This is a tutorial on a nanobody, a small single-domain antibody fragment, modelled against a bacterial transcriptional repressor, a protein that switches genes off. No binding was measured for anything described here: structures and outcomes alike are computed. Numbering runs sequentially along each chain.

Target: MDPTFENLKQELKKKNISLSFQRLKVLEYLTQNRCHPTVEQIFTELQKDIPTLSKTTVYNTLRILAEAGLVKVITIDERESRYDSLDT
Starting binder: QVQLQESGGGLVQAGGSLRLSCAASGSISSFRSAGWYRQAPGKEREFVATIFRSGNTLYADSVKGRFTISRDNAKNTVYLQMNSLKPEDTAVYYCAVDDGKGYYSDDDADYWGQGTQVTVSS

Predicted starting complex, target first:
């Protein structure tokens, strides 16, 4: 059992976010990849394991996570946003 | 129960501007977030922009720098200012809200408008 994955489930529950595999994988990706990824980078990597994933699902997950205070949106570049987890 | 009505769509030449409005009705005085999605013929619906209760915003990269989402909380109205429009922006634009009733569901939004057509001619 991956203790990190279980901690992410608890973070979502604390914030009243319905658990879904796709939401957990997006948050997990951000905690493991501190390279400030773009939506394109998140989508491309996760699509390997989740073939039905859409960019809209990634944006919606990031919207929910940002509203809940688990993700920071980085807007330095005018053309694309980047994202980090707000690790506790 | 929230009812949403979009307006402001239409035909515009490339490079032009439009401002979409989304008026909300019902018993809710504020939303957790409100935003816009769009769907072109034969394509999946895609995310465009969201404004949070805090006033922070999130944009799809394809529209960032050209579109601005805003709201008037007193009127329960959300706006999408669309500048530098391209033919690729042609779609039906839908207003959508998360009304903040406890937790985030699996759906993209809790309530949806009926859509307004935006057509950008070359």
């Amino acid at each position: 059992m991956d203790p990190t994955f279980e901690n992410l489930k608890q973070e979502l529950k604390k914030k009243n976010i319905s658990l879904s595999f796709q939401r957990l994988k997006v948050l997990e990706y951000l905690t493991q990849n501190r390279c400030h990824p773009t939506v394109e980078q998140i989508f491309t990597e996760l699509q390997k394991d989740i073939p039905t994933l859409s960019k809209t699902t990634v944006y919606n997950t990031l919207r929910i996570l940002a509203e809940a205070g688990l993700v920071k949106v980085i807007t330095i570049d005018e053309r694309e946003s980047r994202y980090d987890s707000l690790d506790t | 129960q929230v009812q949403l009505q979009e307006s402001g769509g239409g035909l515009v030449q490339a490079g032009g501007s439009l401002r979409l409005s989304c008026a909300a009705s019902g018993s809710i005085s504020s939303f957790r977030s409100a935003g816009w999605y769009r769907q072109a013929p034969g394509k999946e619906r895609e995310f465009v922009a969201t404004i949070f209760r805090s006033g922070n915003t999130l944009y799809a990269d394809s529209v960032k720098g050209r579109f601005t989402i805003s709201r008037d909380n007193a009127k329960n109205t959300v706006y999408l200012q669309m500048n530098s429009l391209k033919p690729e922006d042609t779609a039906v634009y839908y207003c959508a809200v998360d009304d903040g009733k406890g937790y985030y569901s699996d759906d993209d939004a809790d309530y949806w408008g009926q859509g307004t057509q935006v057509t950008v001619s070359s």

The starting design sits on a target helix carrying N60, R63, I64 and E67, and reaches a nearby loop at N16 to S18 and a strand region around V73 to Y83. R63 is the hub. The binder's S33, in the first binding loop (CDR1), hydrogen-bonds to it, T50, F52 and L58 from the second loop (CDR2) pack against it, and D98 in the third loop (CDR3) forms a salt bridge with it. Also in CDR3, Y104 lies over I17, I64, E67 and A68 while its backbone bonds to N16, S18 and R23. At the edge, framework residues F47, D61 and K64 hold target residues T56, Y59 and E78 to S81. This design is the first incumbent, the version each change must beat.

Problem: The first round makes S33R + D98G. In the incumbent, S33 hydrogen-bonds to the target's R63, and D98 forms a salt bridge with the same arginine. What happens when one position gains a positive charge and the other loses a negative one?

Solution: The variant scores far below the incumbent, which stays. The model finds no reliable placement for it, so there are no new contacts to read. A likely reason is charge: R33 would bring a second positive group towards R63, while G98 offers nothing to balance it.

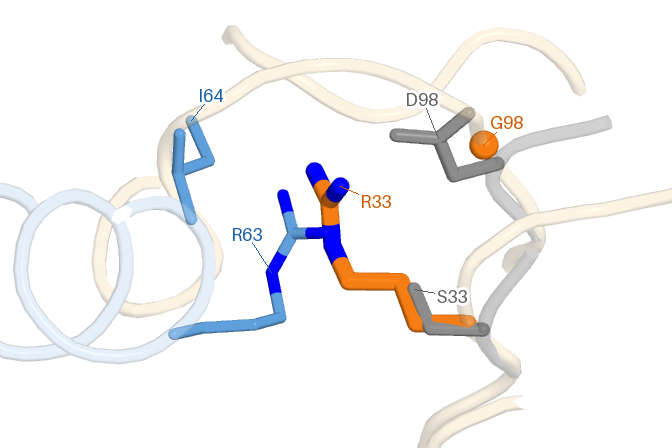
S33R + D98G laid onto the earlier design's pose, with old side chains gray, new ones orange, and target residues R63 and I64 blue. These views use one predicted model apiece and draw its polar contacts as dashes; the text follows the consensus of the predictions, so the two can differ.

Problem: Now try Y103G + Y104M in CDR3. Y103 packs on the target's N16. Y104 covers I17, I64, E67 and A68, and its backbone bonds to N16, S18 and R23. Can a bare glycine and a flexible, greasy methionine stand in for two aromatic rings?

Solution: Predicted binding is weaker, and the incumbent is kept. Again the pose is too uncertain to show what the new residues touch. Lost contact surface is a plausible cause, since glycine has no side chain and methionine has no ring, but the pair cannot be separated.

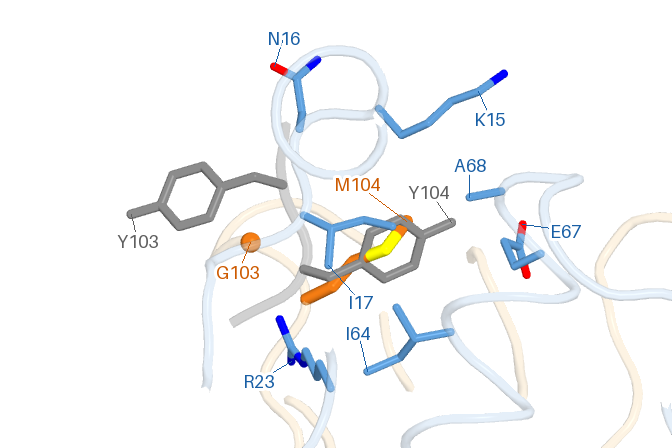
Y103G + Y104M, shown with target residues K15, N16, I17, R23, I64, E67 and A68.

Problem: The next change is Y59L, at the end of CDR2. The binder's Y59 only grazes the target's own Y59. Does it matter which side chain sits at such a quiet spot?

Solution: It does, according to the prediction: the variant scores above the incumbent and replaces it. Yet L59 makes only slight contact with the target's Y59 and S81. The contacts don't explain the gain.

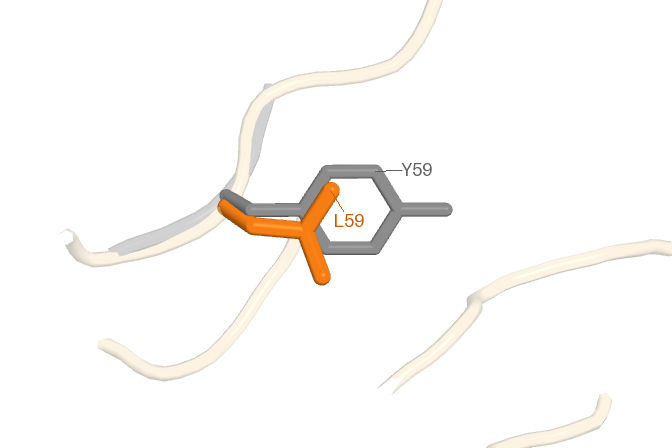
Y59L, where no target residue is close enough to be drawn.

Problem: With L59 in place, consider T50L. T50 is a small CDR2 residue packed against the target's R63. Would a larger, wholly greasy side chain use that space better?

Solution: Predicted binding is much weaker, so T50 remains. The model gives no trustworthy position for L50, leaving its contacts unknown. Leucine is bulkier than threonine and lacks its hydroxyl, so a poor fit beside the charged arginine is a reasonable guess.

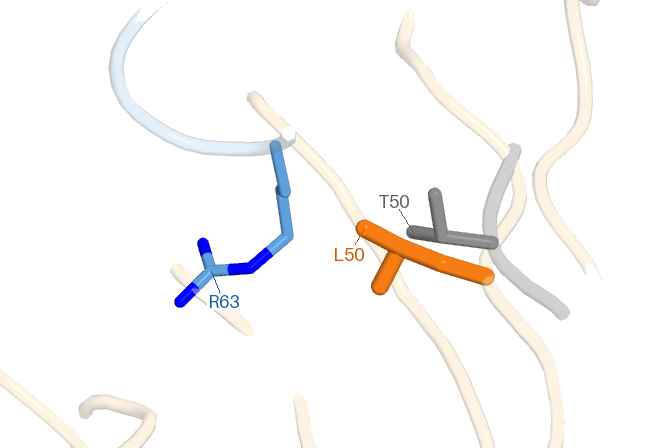
T50L, with the target's R63.

Problem: This round joins S33Y + D108L. S33 hydrogen-bonds to the target's R63. D108, late in CDR3, hydrogen-bonds to and packs on N60, and its backbone bonds to R63. What do a large ring and a greasy side chain do here?

Solution: The pair scores below the incumbent and is dropped. Y33 packs on R63 and E67, while L108 still packs on N60 and keeps its backbone bond. The binder's Y37 gains a hydrogen bond to R63, but D98 loses its salt bridge there. That lost charge pairing, together with the missing D108 hydrogen bond, may outweigh the added packing.

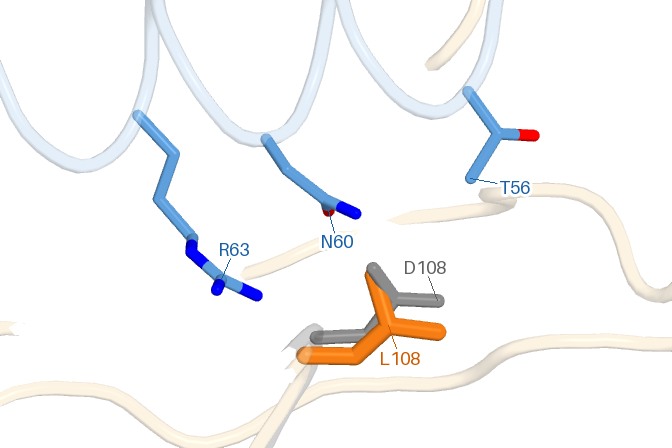
D108L, with target residues T56, N60 and R63.

Problem: Y104W tests the central CDR3 position alone. Y104 packs on the target's I17, I64, E67 and A68, with backbone bonds to N16, S18 and R23. Is an even larger aromatic ring an upgrade?

Solution: Predicted binding is weaker, and Y104 stays. W104 gains a hydrogen bond to the backbone of K15 and packs on N16, I17, I64 and E67, but contact with A68 and the backbone bond to R23 disappear. Tryptophan's extra size probably disturbs an arrangement that suits tyrosine.

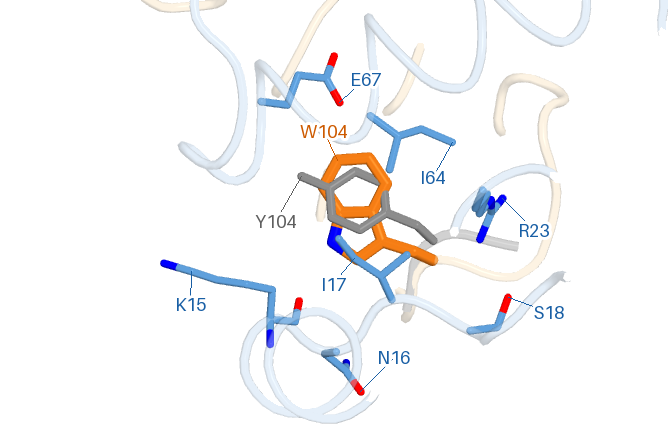
Y104W, with target residues K15, N16, I17, S18, R23, I64 and E67.

Problem: Next comes F52Y + D108S. F52, in CDR2, packs on the target's R63, A66 and E67. D108 touches N60 through its side chain and R63 through its backbone. Both changes bring in a hydroxyl; does the interface use them?

Solution: Only partly, and the variant scores below the incumbent, which survives. Y52 hydrogen-bonds to the backbone of R63 and packs on R63 and E67, but leaves A66. S108 keeps the backbone bond and loses N60 altogether. Serine is shorter and uncharged, so the lost N60 contact is a likely cost.

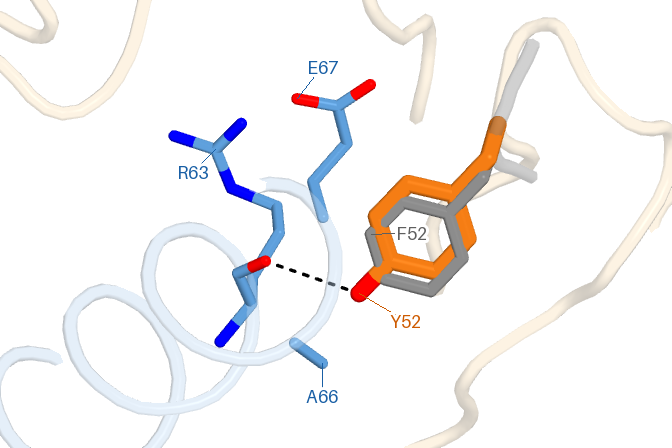
F52Y, with target residues R63, A66 and E67.

Problem: Consider L58I + A109P. L58, in CDR2, packs on the target's R63 and Y83. A109, near the end of CDR3, has no steady contact. Can a reshaped greasy side chain and a stiffer loop residue change much?

Solution: Predicted binding is stronger, and both changes are carried forward. I58 now packs on Y59, V73 and Y83, and P109 on R63. The binder's D107 gains a salt bridge with R23 and a backbone bond to R63, while S105 loses its backbone bond to R23. Better greasy contact and the new charge pair could both help; which change matters more is unknown.

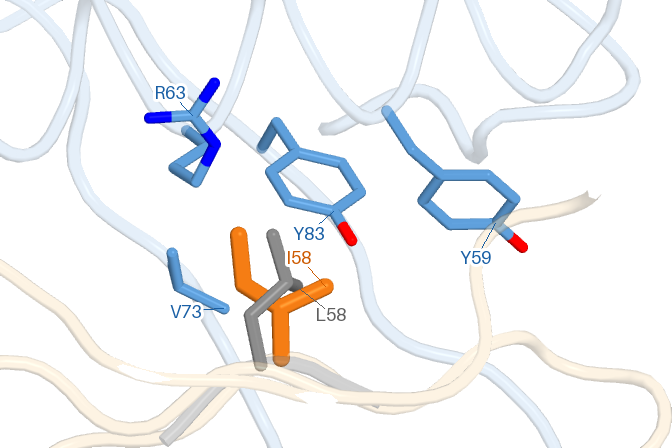
L58I, with target residues Y59, R63, V73 and Y83.

Problem: From this new incumbent, make F52V + D106E. F52 packs on the target's R63, A66 and E67, while D106 uses its backbone to bond to R23. What follows from shrinking the first side chain and lengthening the second?

Solution: The variant scores above the incumbent and takes its place. V52 touches only E67, and E106 keeps the backbone bond. Around them, R53 forms a salt bridge with E67, Y37 hydrogen-bonds to R63, and S33 packs on R63 instead of bonding to E67. D98 also no longer crowds E67, a like charge. Improved charge pairing is the likely benefit, though neither change can claim it alone.

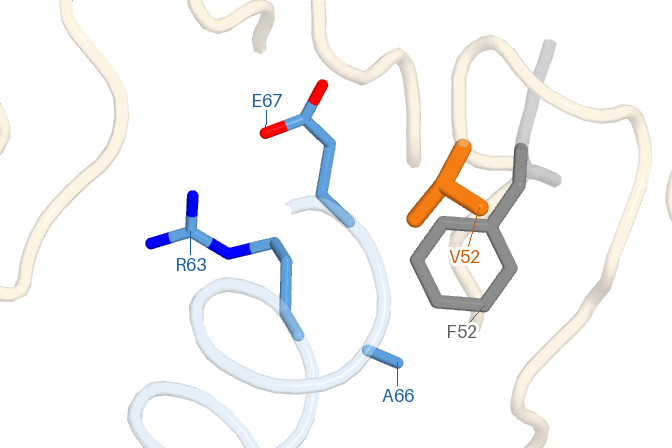
F52V, with target residues R63, A66 and E67.

Problem: S33E + D98Q shifts the negative charge from CDR3 to CDR1. S33 packs on the target's R63, and D98 holds it in a salt bridge. Does it matter which loop supplies the acid?

Solution: Apparently so: predicted binding is much weaker, and the incumbent stands. E33 does form a salt bridge with R63, but Q98 hardly meets it. R53 loses its salt bridge with E67, and the hydrogen bonds from Y37 to R63 and Y104 to E67 vanish. The relocated charge seems not to repay those losses.

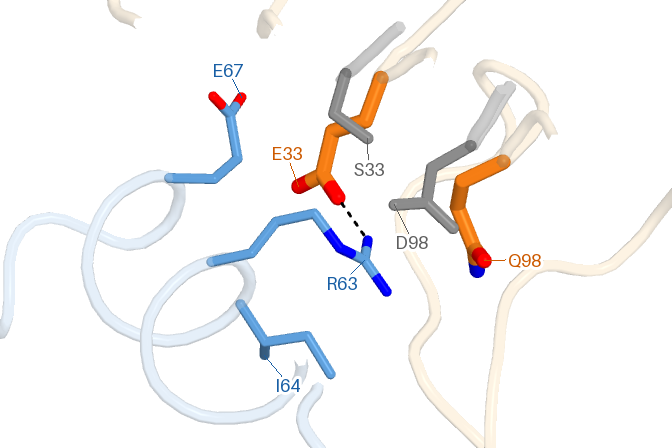
S33E + D98Q, with target residues R63, I64 and E67.

Problem: The next pair is D98Y + D107E. D98 forms a salt bridge with the target's R63. D107 forms one with R23, hydrogen-bonds to Q22, and bonds to R63 through its backbone. One change removes an acid; the other only lengthens it. How tolerant is the site?

Solution: Not very, by this prediction, which puts the variant far below the incumbent; neither change is kept. Y98 packs on and hydrogen-bonds to R63, but E107 merely brushes Q22, R23 and N60. R53 also loses its salt bridge with E67. Fewer charge pairs fit the drop, and E107 suggests that acid length matters as well as charge.

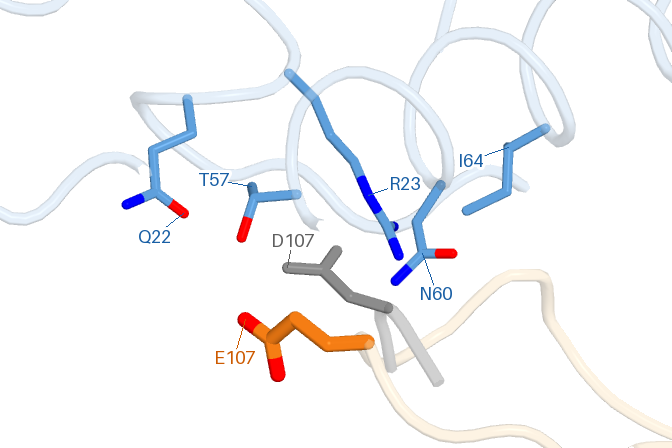
D107E, with target residues Q22, R23, T57, N60 and I64.

Problem: Now R32Y + S105N. R32, in CDR1, packs on the target's E67, and S105 lies at the fringe near S18 and R23. Can an aromatic ring replace the arginine?

Solution: Predicted binding is much weaker, so R32 and S105 remain. Y32 still packs on E67, and N105 is as peripheral as before. Elsewhere, R53 trades its salt bridge with E67 for a backbone bond, Y37 loses R63, and D61 loses the backbone of S81. Removing a positive charge beside acidic E67 is a probable factor.

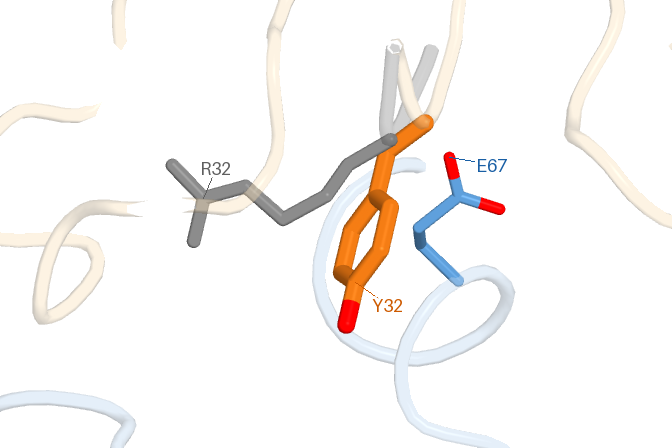
R32Y, with the target's E67.

Problem: R53N + D98N neutralizes two charged positions. R53 forms a salt bridge with the target's E67, and D98 with R63. Will asparagine's polar side chain be enough?

Solution: The variant scores below the incumbent, and both charges are retained. N53 has no steady contact, while N98 keeps a hydrogen bond to R63 without the salt bridge. R32 steps in with its own salt bridge to E67, and S33 also turns to E67, but Y37, Y104 and P109 lose contacts. The rescue looks incomplete: two charge pairs go and one arrives.

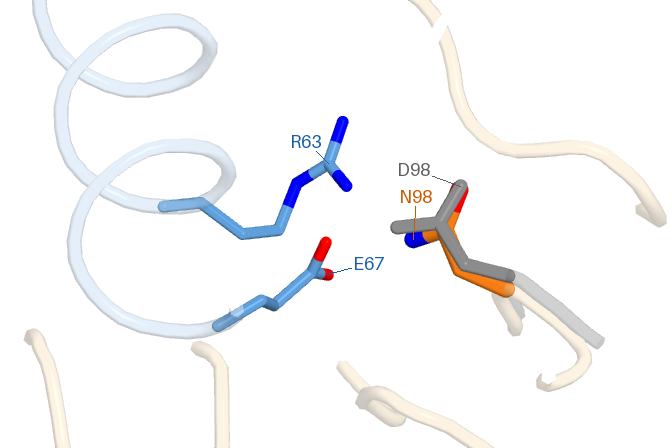
D98N, with target residues R63 and E67.

Problem: T50H + Y104L revisits two positions. T50 packs on the target's R63. Y104 packs on I17 and I64, hydrogen-bonds to E67, and has backbone bonds to N16, S18 and R23. What remains with a larger ring at one and no ring at the other?

Solution: Little of the CDR3 anchor does, and predicted binding is much weaker; the incumbent holds. H50 still packs on R63, but L104 keeps only a backbone bond to S18. Leucine has neither tyrosine's ring nor its hydroxyl, which may explain part of the fall. H50's share is unclear.

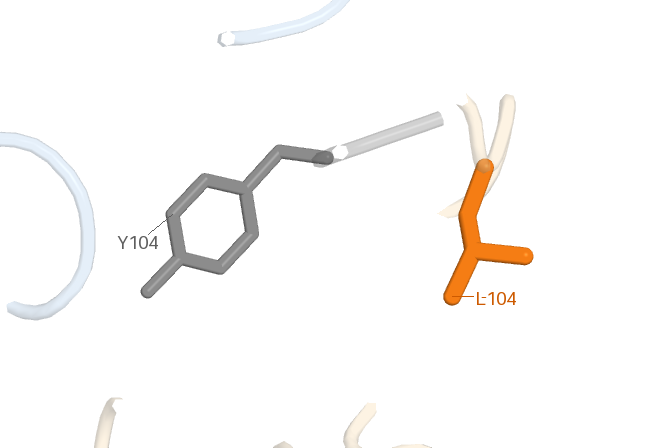
Y104L, with the old binder laid onto the new pose and no target residue close enough to be drawn.

Problem: R32N tests the CDR1 arginine on its own. R32 packs on the target's E67. Does a shorter, neutral but still polar residue suffice?

Solution: No: the variant scores far below the incumbent, and R32 stays. N32 still packs on E67, while Y103 loses S18 and D107 loses its hydrogen bond to Q22. These modest shifts hardly account for so large a fall, though losing a positive charge near E67 probably contributes.

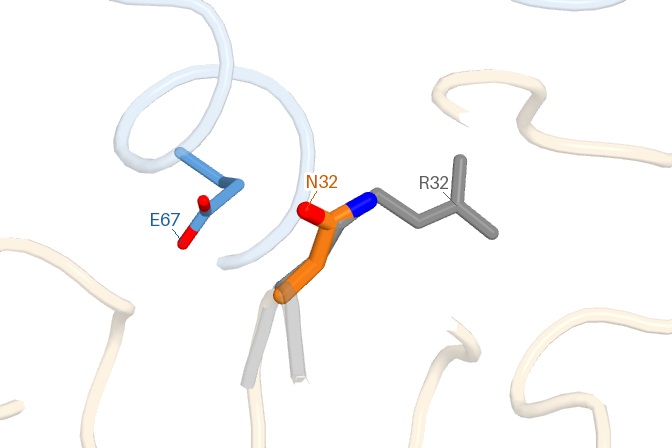
R32N, with the target's E67.

Problem: Finally, G102S + Y104V. G102 just grazes the target's N16, and Y104 makes the contacts described above, including the hydrogen bond to E67. If the backbone stays put, is a small greasy side chain enough?

Solution: Predicted binding is weaker, and the change is rejected. V104 keeps every backbone bond and still packs on I17 and I64, but the hydrogen bond to E67 is gone. Valine has no polar group to make it, a likely reason for the loss. S102 is as marginal as the glycine was.

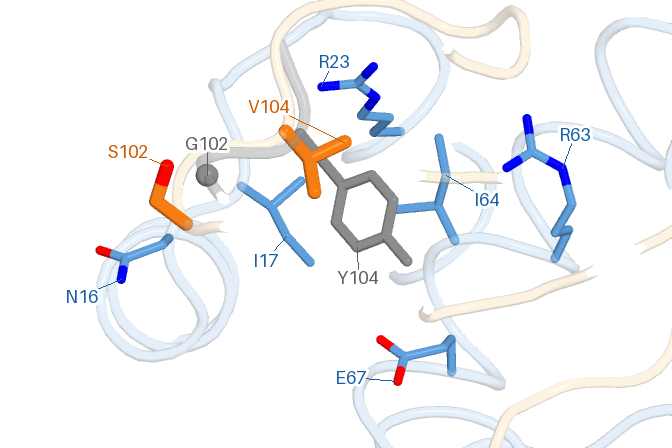
G102S + Y104V, with target residues N16, I17, R23, R63, I64 and E67.

The last incumbent is therefore the overall best. It carries Y59L, L58I, A109P, F52V and D106E, and its predicted binding is far stronger than the starting design's.

Final binder: QVQLQESGGGLVQAGGSLRLSCAASGSISSFRSAGWYRQAPGKEREFVATIVRSGNTILADSVKGRFTISRDNAKNTVYLQMNSLKPEDTAVYYCAVDDGKGYYSEDDPDYWGQGTQVTVSS

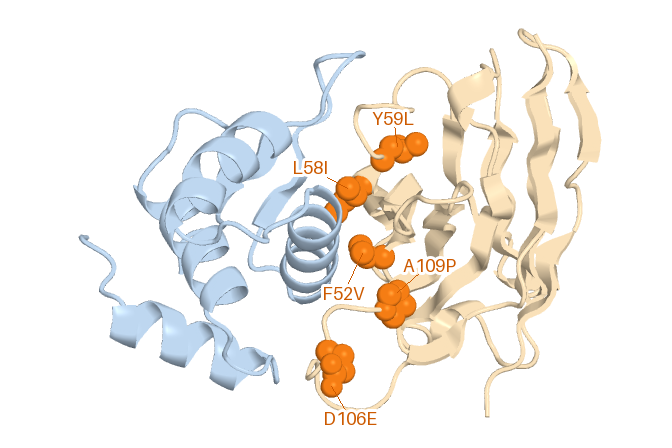
The whole final complex, target pale blue and binder pale orange, with the side chains that differ from the start as orange spheres.

What does this target want from a binder? The predictions favor matching its charges. R63 wants an acid at position 98: glycine, glutamine, tyrosine and asparagine all score lower there, though always alongside another change. R23 pairs with D107, where even glutamate does poorly in its one, paired test. E67 wants positive charge nearby. R32 has the clearest support, since R32N fails alone; R53 probably helps too.

Position 104 favors tyrosine, which combines a ring, a hydroxyl and backbone bonds. Tryptophan loses on its own, and methionine, leucine and valine lose in pairs. Position 50 favors small threonine: leucine fails alone, histidine in company. Position 33 seems best left as serine, and D108 is worth keeping for N60, but both rest on paired changes only.

Greasy residues earn a place at the edge, where I58 meets Y59, V73 and Y83. L59 helps for reasons the contacts don't show, while V52, E106 and P109 are supported only as parts of winning pairs. Above all, avoid placing positive charge against R63, neutralizing the residues that pair with R63 or E67, or assuming that a bigger side chain grips better.